# Nanobody variants against a MORN repeat protein

The target is a MORN repeat variant from Gammaproteobacteria.

Target sequence: MSAKQETKIIRNEAGIKLAELEMIDGKPHGKTRQWSENGVLTLEAEMKNGQYHGPYKSWWANGNLKEVGSYREGKRVGSYQWYKPTGELWNEHSYE

Starting nanobody, numbered sequentially along the chain: EVQLVESGGGLVQAGGSLRLSCVASGINISENMMAWYRQPPGNERDWVATIIGDGTIFADSVKGRFTVSRDNAKNTLYLQMNSLEPEDTATYYCWDWKYGIWGQGTLVTVSS

Co-folded model of the target and the binder:
């Protein structure tokens, strides 16, 4: 039997899209995106079996980059960077 | 430290209602995408519902019977379950997407 695949869209009461979640067999799997109520993309990540797995980016409400890194089975791995709302690199860490 | 604690489970007759709570500590859940999952006896966890901001979405099996809300002042997520059926018997878990953590679960048993 094929796995059940779908994309779930979450909206606020005003009809503004806040999130898109790709799903397989009732679990988040694939791409996920989140937006502010003002339409600014605030998160883009990959999911596997309900956990972050793969590239991860987030943004401040002003549209500036906030976080860049990767996850494996829900835990940060490799190079991970945080930026200030003004756009300057604030911190970075290498995860095992 | 970050912790989620579910409560409110118990034994209820079919057709009844139950309200579950998930209290968060060490994090502020008001801006996070949160979810409810359930694990029926002998089965894998199934997604039940997701909330972000005031937006909610439900699995087809519970749509129209369950609602999700949160109280930001109490840092608490709720699952209101109405018109319960024996198939709703499961351990219910809340999930915080940002931190990737589960609570310990609360058991709901629905008898006929």
């Amino acid at each position: 039997m094929s796995a059940k695949q779908e994309t779930k869209i979450i909206r606020n009461e005003a009809g503004i899209k806040l999130a898109e979640l790709e799903m397989i067999d009732g679990k988040p799997h694939g791409k996920t995106r989140q937006w502010s109520e003002n339409g600014v993309l605030t998160l883009e990540a990959e999911m596997k079996n309900g956990q972050y797995h793969g590239p991860y980016k987030s943004w401040w409400a002003n549209g500036n980059l906030k976080e860049v890194g990767s996850y494996r089975e829900g835990k940060r791995v490799g190079s991970y960077q945080w930026y200030k709302p003004t756009g300057e690199l604030w911190n970075e860490h290498s995860y095992e | 430290e970050v912790q989620l604690v579910e409560s409110g489970g118990g034994l209820v007759q079919a057709g009844g209602s139950l309200r579950l709570s998930c209290v968060a500590s060490g994090i502020n859940i008001s801006e996070n995408m949160m979810a409810w999952y359930r694990q029926p006896p002998g089965n894998e966890r199934d997604w039940v519902a997701t909330i972000i901001g005031d937006g909610t979405i439900f699995a087809d099996s519970v749509k129209g019977r369950f609602t999700v809300s949160r109280d930001n002042a109490k840092n608490t997520l709720y699952l209101q379950m109405n018109s319960l059926e024996p198939e709703d018997t499961a351990t219910y878990y809340c999930w915080d997407w940002k931190y990737g953590i589960w609570g310990q679960g609360t058991l709901v048993t629905v008898s006929s």

All structures here are computed, and the effect of each mutation is inferred from a prediction of the interface, not measured.

## CDR2 and neighbouring CDR1

Problem: The starting design is the incumbent. What does I52F, in the nanobody's CDR2, do to it?

Solution: The variant is predicted to bind more weakly. I52 rests against the target's I10, L18 and Q34, whereas the phenylalanine variant cannot be placed with confidence. A rigid ring may fit these strand residues less well than a branched aliphatic side chain.

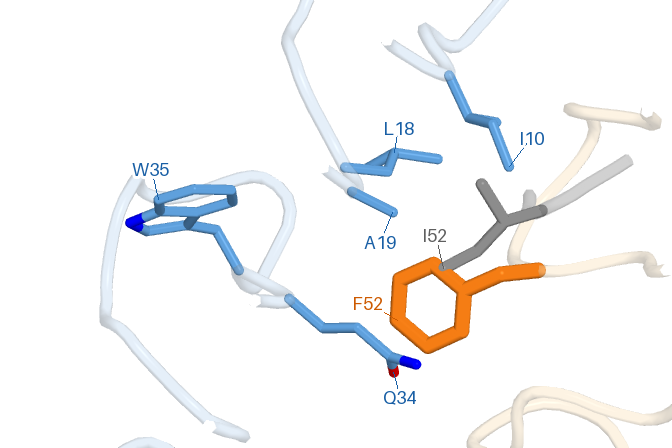
I52F near target I10, L18 and Q34, with the old side chain gray, the new one orange and target residues blue. Here and below, any dashes link polar atoms that lie close in one sampled model; some don't hold up in repeat predictions, and the text doesn't count them.

Problem: How does D54Y, also in CDR2, fare?

Solution: Predicted affinity decreases. D54 touches the target's loop residue N12 and lies near the like charge of target E13. Tyrosine removes that apparent repulsion but leaves the binding mode uncertain, so a short side chain may matter more here than charge.

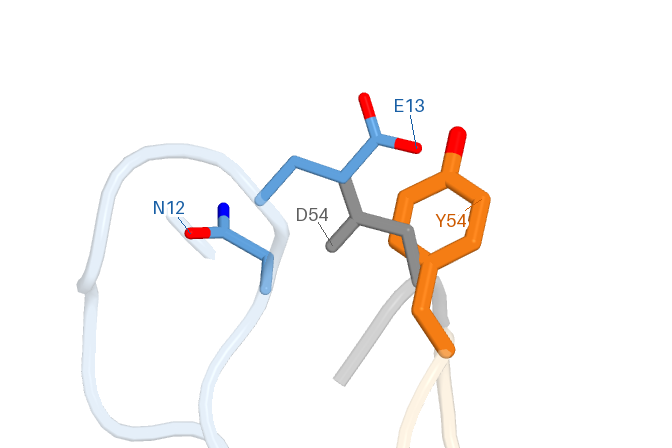
D54Y beside target N12 and E13.

Problem: What follows from pairing M33K in CDR1 with D54H?

Solution: The pair scores below the incumbent. M33 lies against target L21 and Q34, and D54 against target N12, but the variant has no reliable placement. Lysine could bring an unpaired charge to a partly greasy patch, and histidine adds bulk; their effects cannot be separated.

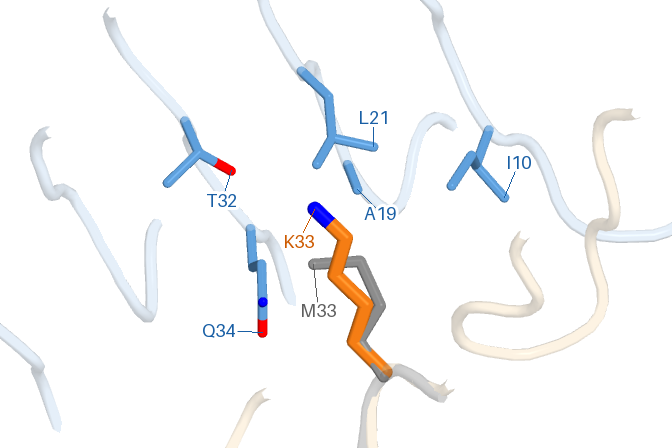
M33K laid onto the earlier design's pose, with target L21 and Q34.

Problem: What is the effect of T56F in CDR2?

Solution: It is predicted to be tolerated, scoring about level with the incumbent, which stays. T56 only grazes target I10 and R11, so little may depend on it. The variant's modelled position is too uncertain to say what the ring touches.

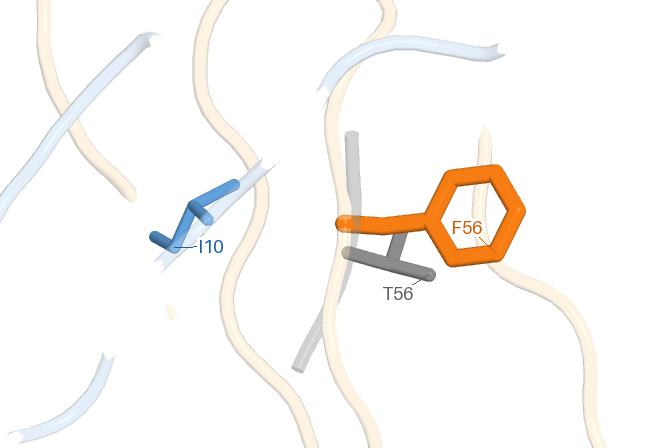
T56F near target I10.

Problem: How does M33V do on its own?

Solution: Predicted binding is weaker, and no dependable arrangement of the complex emerges. Valine is hydrophobic like methionine, but short and branched. It may lack the reach that lets M33 meet target L21 and Q34.

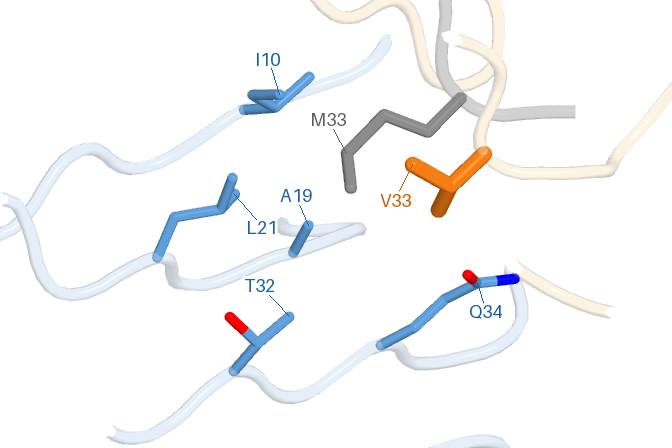
M33V with target A19, L21 and Q34.

Problem: What happens with T50E, at the start of CDR2?

Solution: The mutation is predicted to be damaging. T50 sits against target I10, while the glutamate variant's contacts cannot be trusted. A longer, charged side chain plausibly suits this hydrophobic neighbour poorly.

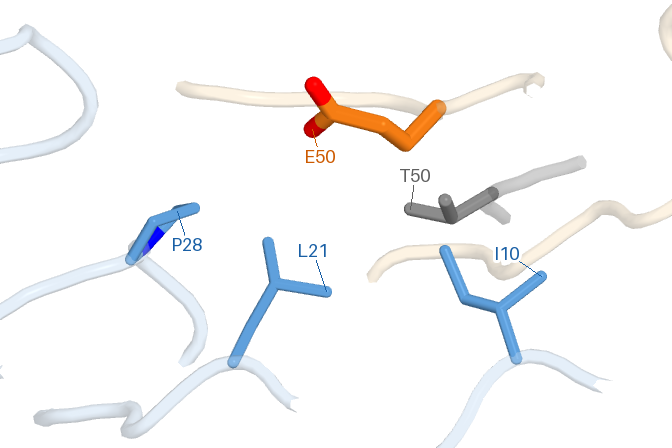
T50E with target I10, L21 and P28.

## Around the target's K8 to E13 stretch

Problem: How do the CDR2 mutations G55S and I57T fare together?

Solution: The variant is predicted to bind more weakly. G55 brushes target I10, R11 and N12, and I57 leans on target K8 and I10. With both replaced, the complex is not confidently modelled, and this variant alone cannot tell which mutation is responsible.

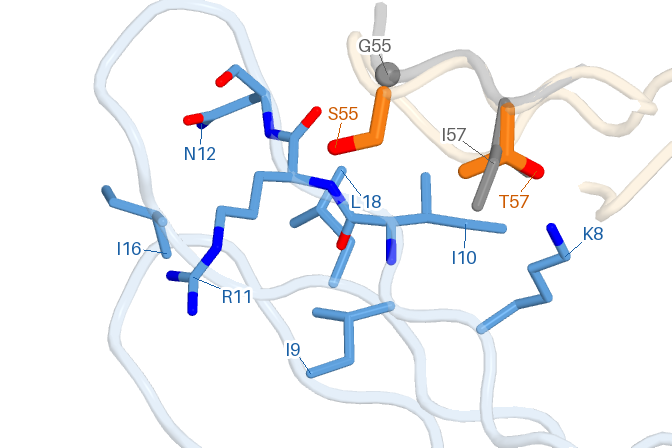
G55S and I57T laid onto the earlier design's pose, with target K8, I10, R11 and N12.

Problem: And G55H by itself?

Solution: It scores below the incumbent, again with uncertain placement. Glycine makes only glancing contact with target I10, R11 and N12. Its value may lie in taking up little room, or in allowing a backbone turn that other residues resist.

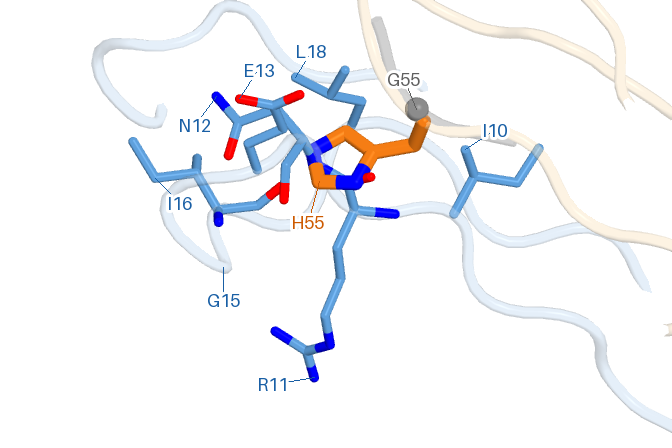
G55H laid onto the earlier design's pose, with target I10, R11, N12 and E13.

Problem: What does I57T do without G55S?

Solution: Predicted affinity increases, and this variant becomes the incumbent. Threonine keeps isoleucine's contact with target I10 and gives up the one with K8. A smaller, more polar residue may sit more comfortably near that lysine, though the contacts do not establish this. The result points to G55S as the liability in the earlier pair.

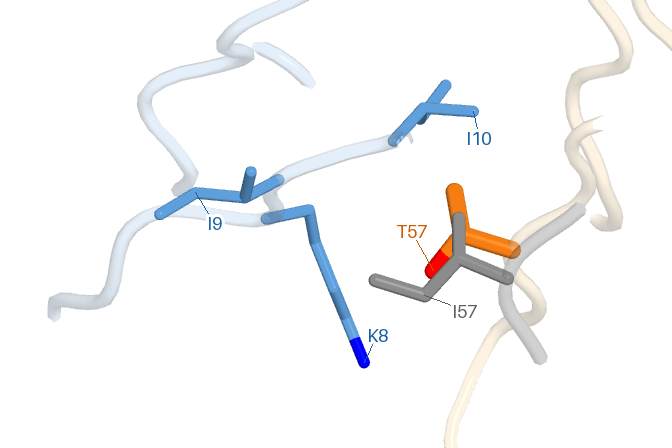
I57T with target K8, I9 and I10.

Problem: With T57 in place, what comes of M33S plus T50F?

Solution: Predicted binding is far weaker. In the incumbent, M33 meets target L21 and Q34, and T50 meets target I10 and L21; the variant has no trustworthy placement. Serine may leave a gap while phenylalanine crowds the same patch, but neither can be blamed alone.

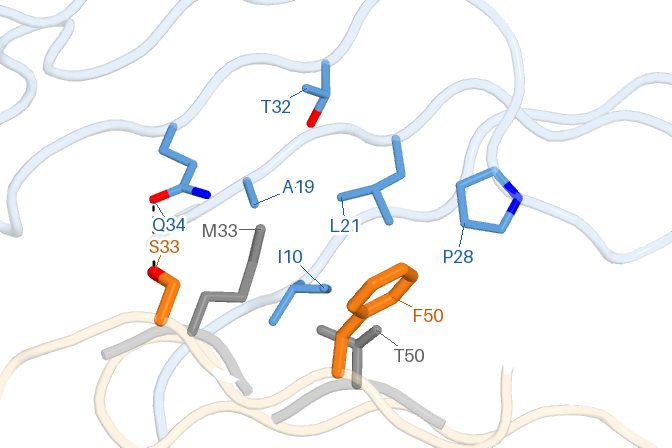
M33S and T50F with target I10, L21 and Q34.

Problem: What about the conservative mutation D54E?

Solution: It is predicted to be damaging. In the incumbent, D54 nestles against target N12 and E13 and hydrogen bonds to the E13 backbone. Glutamate loses these contacts yet stays near E13's negative charge, and the salt bridge from nanobody D46 to target K27 also disappears. Aspartate's short reach seems to be what fits this loop.

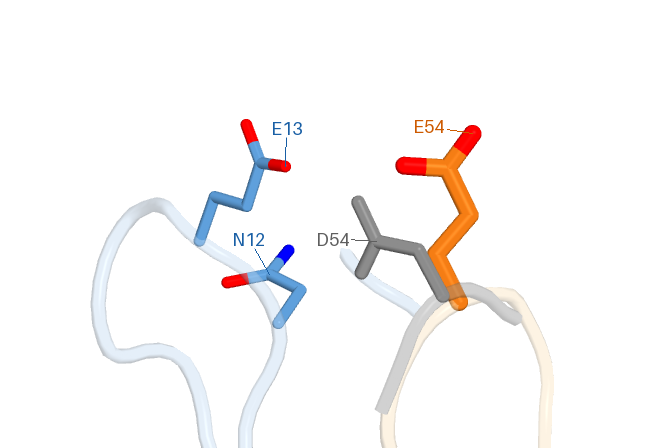
D54E beside target N12 and E13.

## CDR3 and the far end of CDR2

Problem: How does W97Q, in CDR3, compare with the incumbent?

Solution: Predicted affinity decreases. W97 spreads over target L21, P28, T32, M47 and Y52, with a backbone hydrogen bond to Y52. Glutamine still touches Y52 and finds a hydrogen bond to target Y56, but loses the rest. A flexible polar chain may be a poor substitute for a ring on this largely hydrophobic surface.

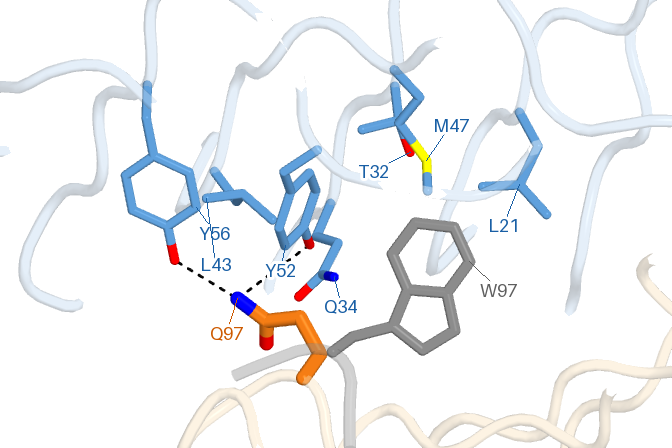
W97Q with target L21, T32, M47, Y52 and Y56.

Problem: What does W97Y do at the same position?

Solution: The variant is predicted to bind far more tightly and becomes the incumbent. Tyrosine keeps the contact with target T32 and the backbone hydrogen bond to target Y52, while shedding tryptophan's other packing. The shorter contact list does not explain the gain. A smaller aromatic ring may let the surrounding interface settle better.

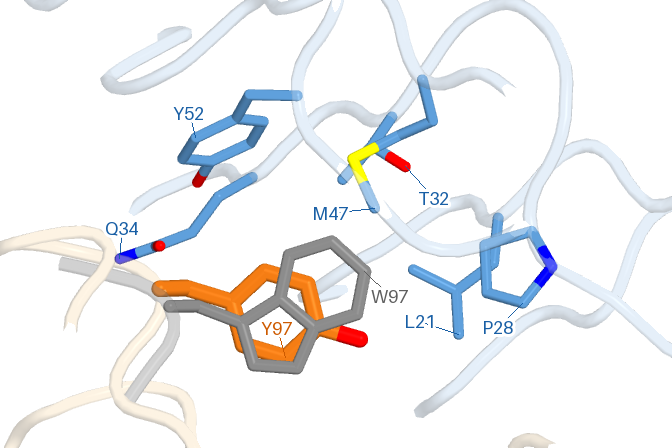
W97Y with target L21, P28, T32, M47 and Y52.

Problem: What is the result of F58Q, at the end of CDR2?

Solution: It scores below the incumbent. Both phenylalanine and glutamine make a backbone hydrogen bond to target K8, which needs no particular side chain. The contacts leave this decline unexplained.

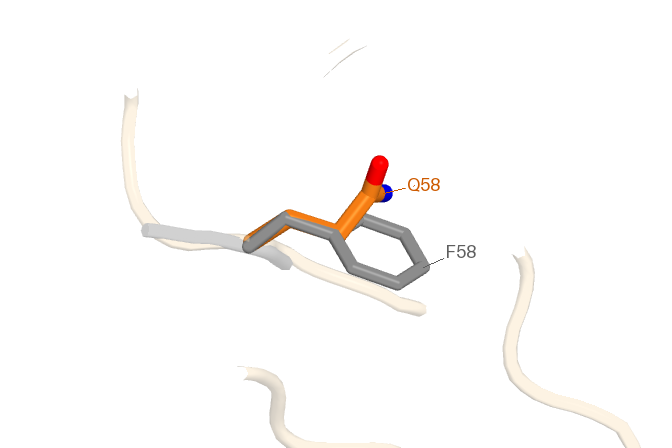
F58Q, with no target residue close enough to be drawn.

Problem: How does T56S in CDR2 combine with G100N in CDR3?

Solution: The pair is predicted to be advantageous, and both mutations enter the incumbent. S56, like T56, only skims target I10. G100 hardly reaches target Y52 and G74, whereas N100 rests on Y52 and hydrogen bonds to the G74 backbone. These new contacts make G100N the likelier contributor, but neither mutation is tested alone.

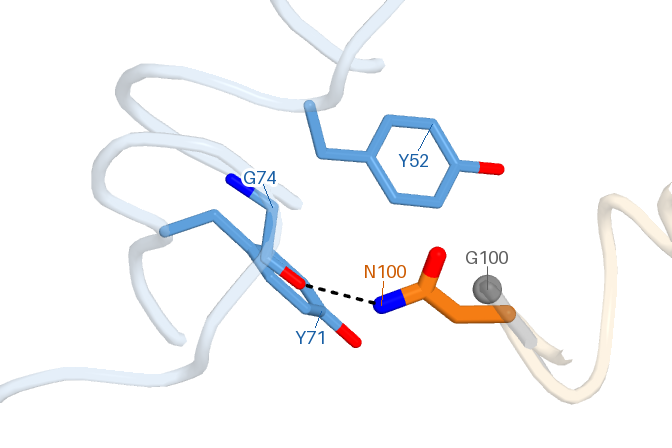
G100N with target Y52, Y71 and G74.

## CDR2 on the target's strands, CDR3 by its G74 loop

Problem: What happens when I52T and G53D are made together in CDR2?

Solution: Predicted affinity decreases sharply. The incumbent's I52 packs against target I10, L18 and Q34, with G53 just brushing L18; where the variant sits is unclear. Threonine offers less hydrophobic surface, and aspartate could put a charge beside the leucine. Either or both may be at fault.

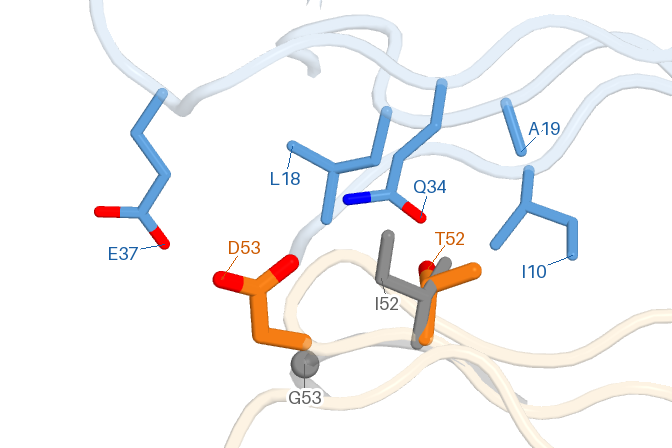
I52T and G53D laid onto the earlier design's pose, with target I10, L18, Q34 and E37.

Problem: How does F58D fare?

Solution: Predicted binding is essentially unchanged, and the incumbent stays. The backbone hydrogen bond to target K8 persists, and nanobody T57 now touches K8 too. An aromatic residue appears unnecessary at position 58, although the contacts do not show why aspartate does better than glutamine.

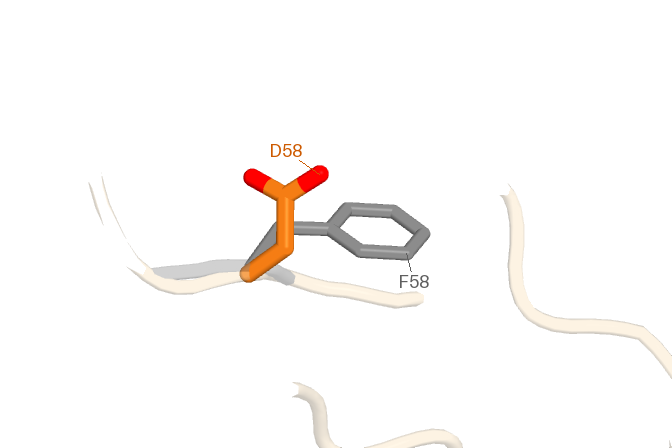
F58D, with no target residue near enough to be shown.

Problem: What does T50S do?

Solution: It is predicted to be tolerated, with no clear gain, so T50 is kept. Without threonine's methyl group, serine only grazes target I10 and L21. Meanwhile nanobody M33 picks up target A19 and T57 picks up target K8, perhaps compensating. This position seems to accept small, uncharged residues.

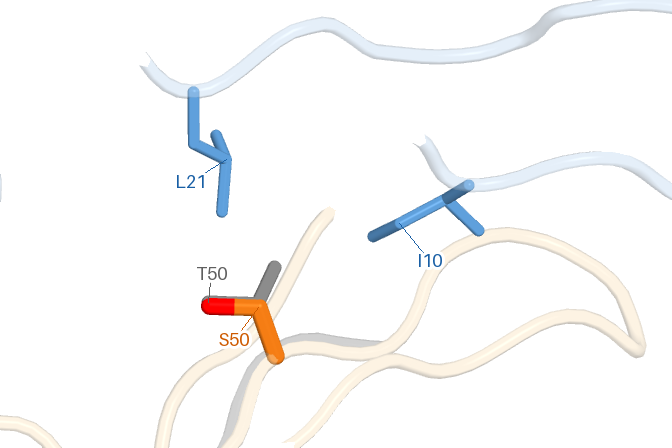
T50S with target I10 and L21.

Problem: What is the effect of N100D in CDR3?

Solution: The variant is predicted to bind far more weakly. Aspartate still lies against target Y52 but loses the hydrogen bond to the G74 backbone, and a new contact between nanobody T57 and target K8 does not make up for it. Asparagine's amide can donate a hydrogen bond to a backbone carbonyl. The similarly sized carboxylate cannot, and its charge may add a further penalty.

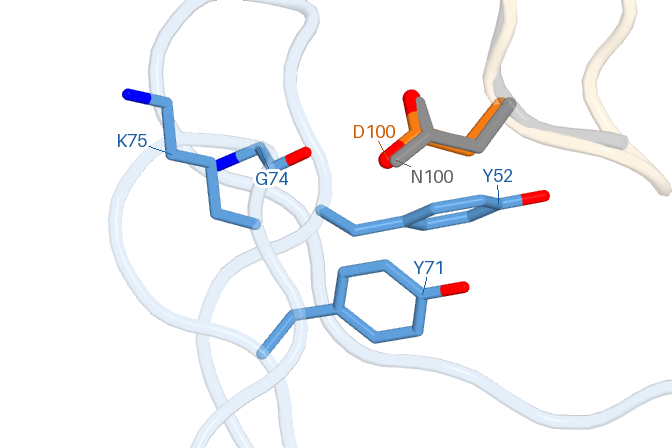
N100D with target Y52, Y71, G74 and K75.

## The whole interface

The best design overall carries T56S, I57T, W97Y and G100N. It is predicted to bind far more tightly than the starting nanobody, and its interface is modelled with confidence.

Final sequence: EVQLVESGGGLVQAGGSLRLSCVASGINISENMMAWYRQPPGNERDWVATIIGDGSTFADSVKGRFTVSRDNAKNTLYLQMNSLEPEDTATYYCWDYKYNIWGQGTLVTVSS

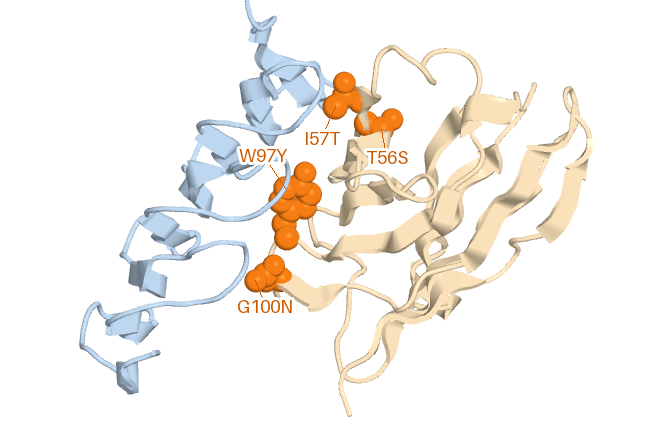
The final complex, with the target pale blue, the nanobody pale orange and the side chains that differ from the start as orange spheres.

Problem: What does this target want from a binder?

Solution: Against the strand surface formed by target I10, L18, L21 and Q34, the predictions favor modest, uncharged side chains: methionine at nanobody position 33, threonine or serine at 50, isoleucine at 52 and threonine at 57. Beside the target's N12 and E13 loop, they favor aspartate at 54, despite the nearby like charge, and glycine at 55. Position 56 appears permissive, and 58 contacts the target through its backbone.

In CDR3, the predictions favor tyrosine at 97, against target T32, and asparagine at 100, able to hydrogen bond to the target's G74 backbone. Both also engage target Y52.

Several nanobody residues that are never varied complete the modelled interface. W47 covers target K8, L21, M23 and P28, W95 meets target M47 and Y52, and Y37 hydrogen bonds to the target's G50 backbone. E44 and D46 form salt bridges with target K27, as D60 does with target K8.

The predictions argue against extra bulk at nanobody positions 52, 54 and 55, a shortened side chain at 33, a large or charged one at 50, glutamine at 58 or 97, and aspartate at 100. Throughout, they favor side chains of fitting size and hydrogen-bonding character over those that simply touch more of the target.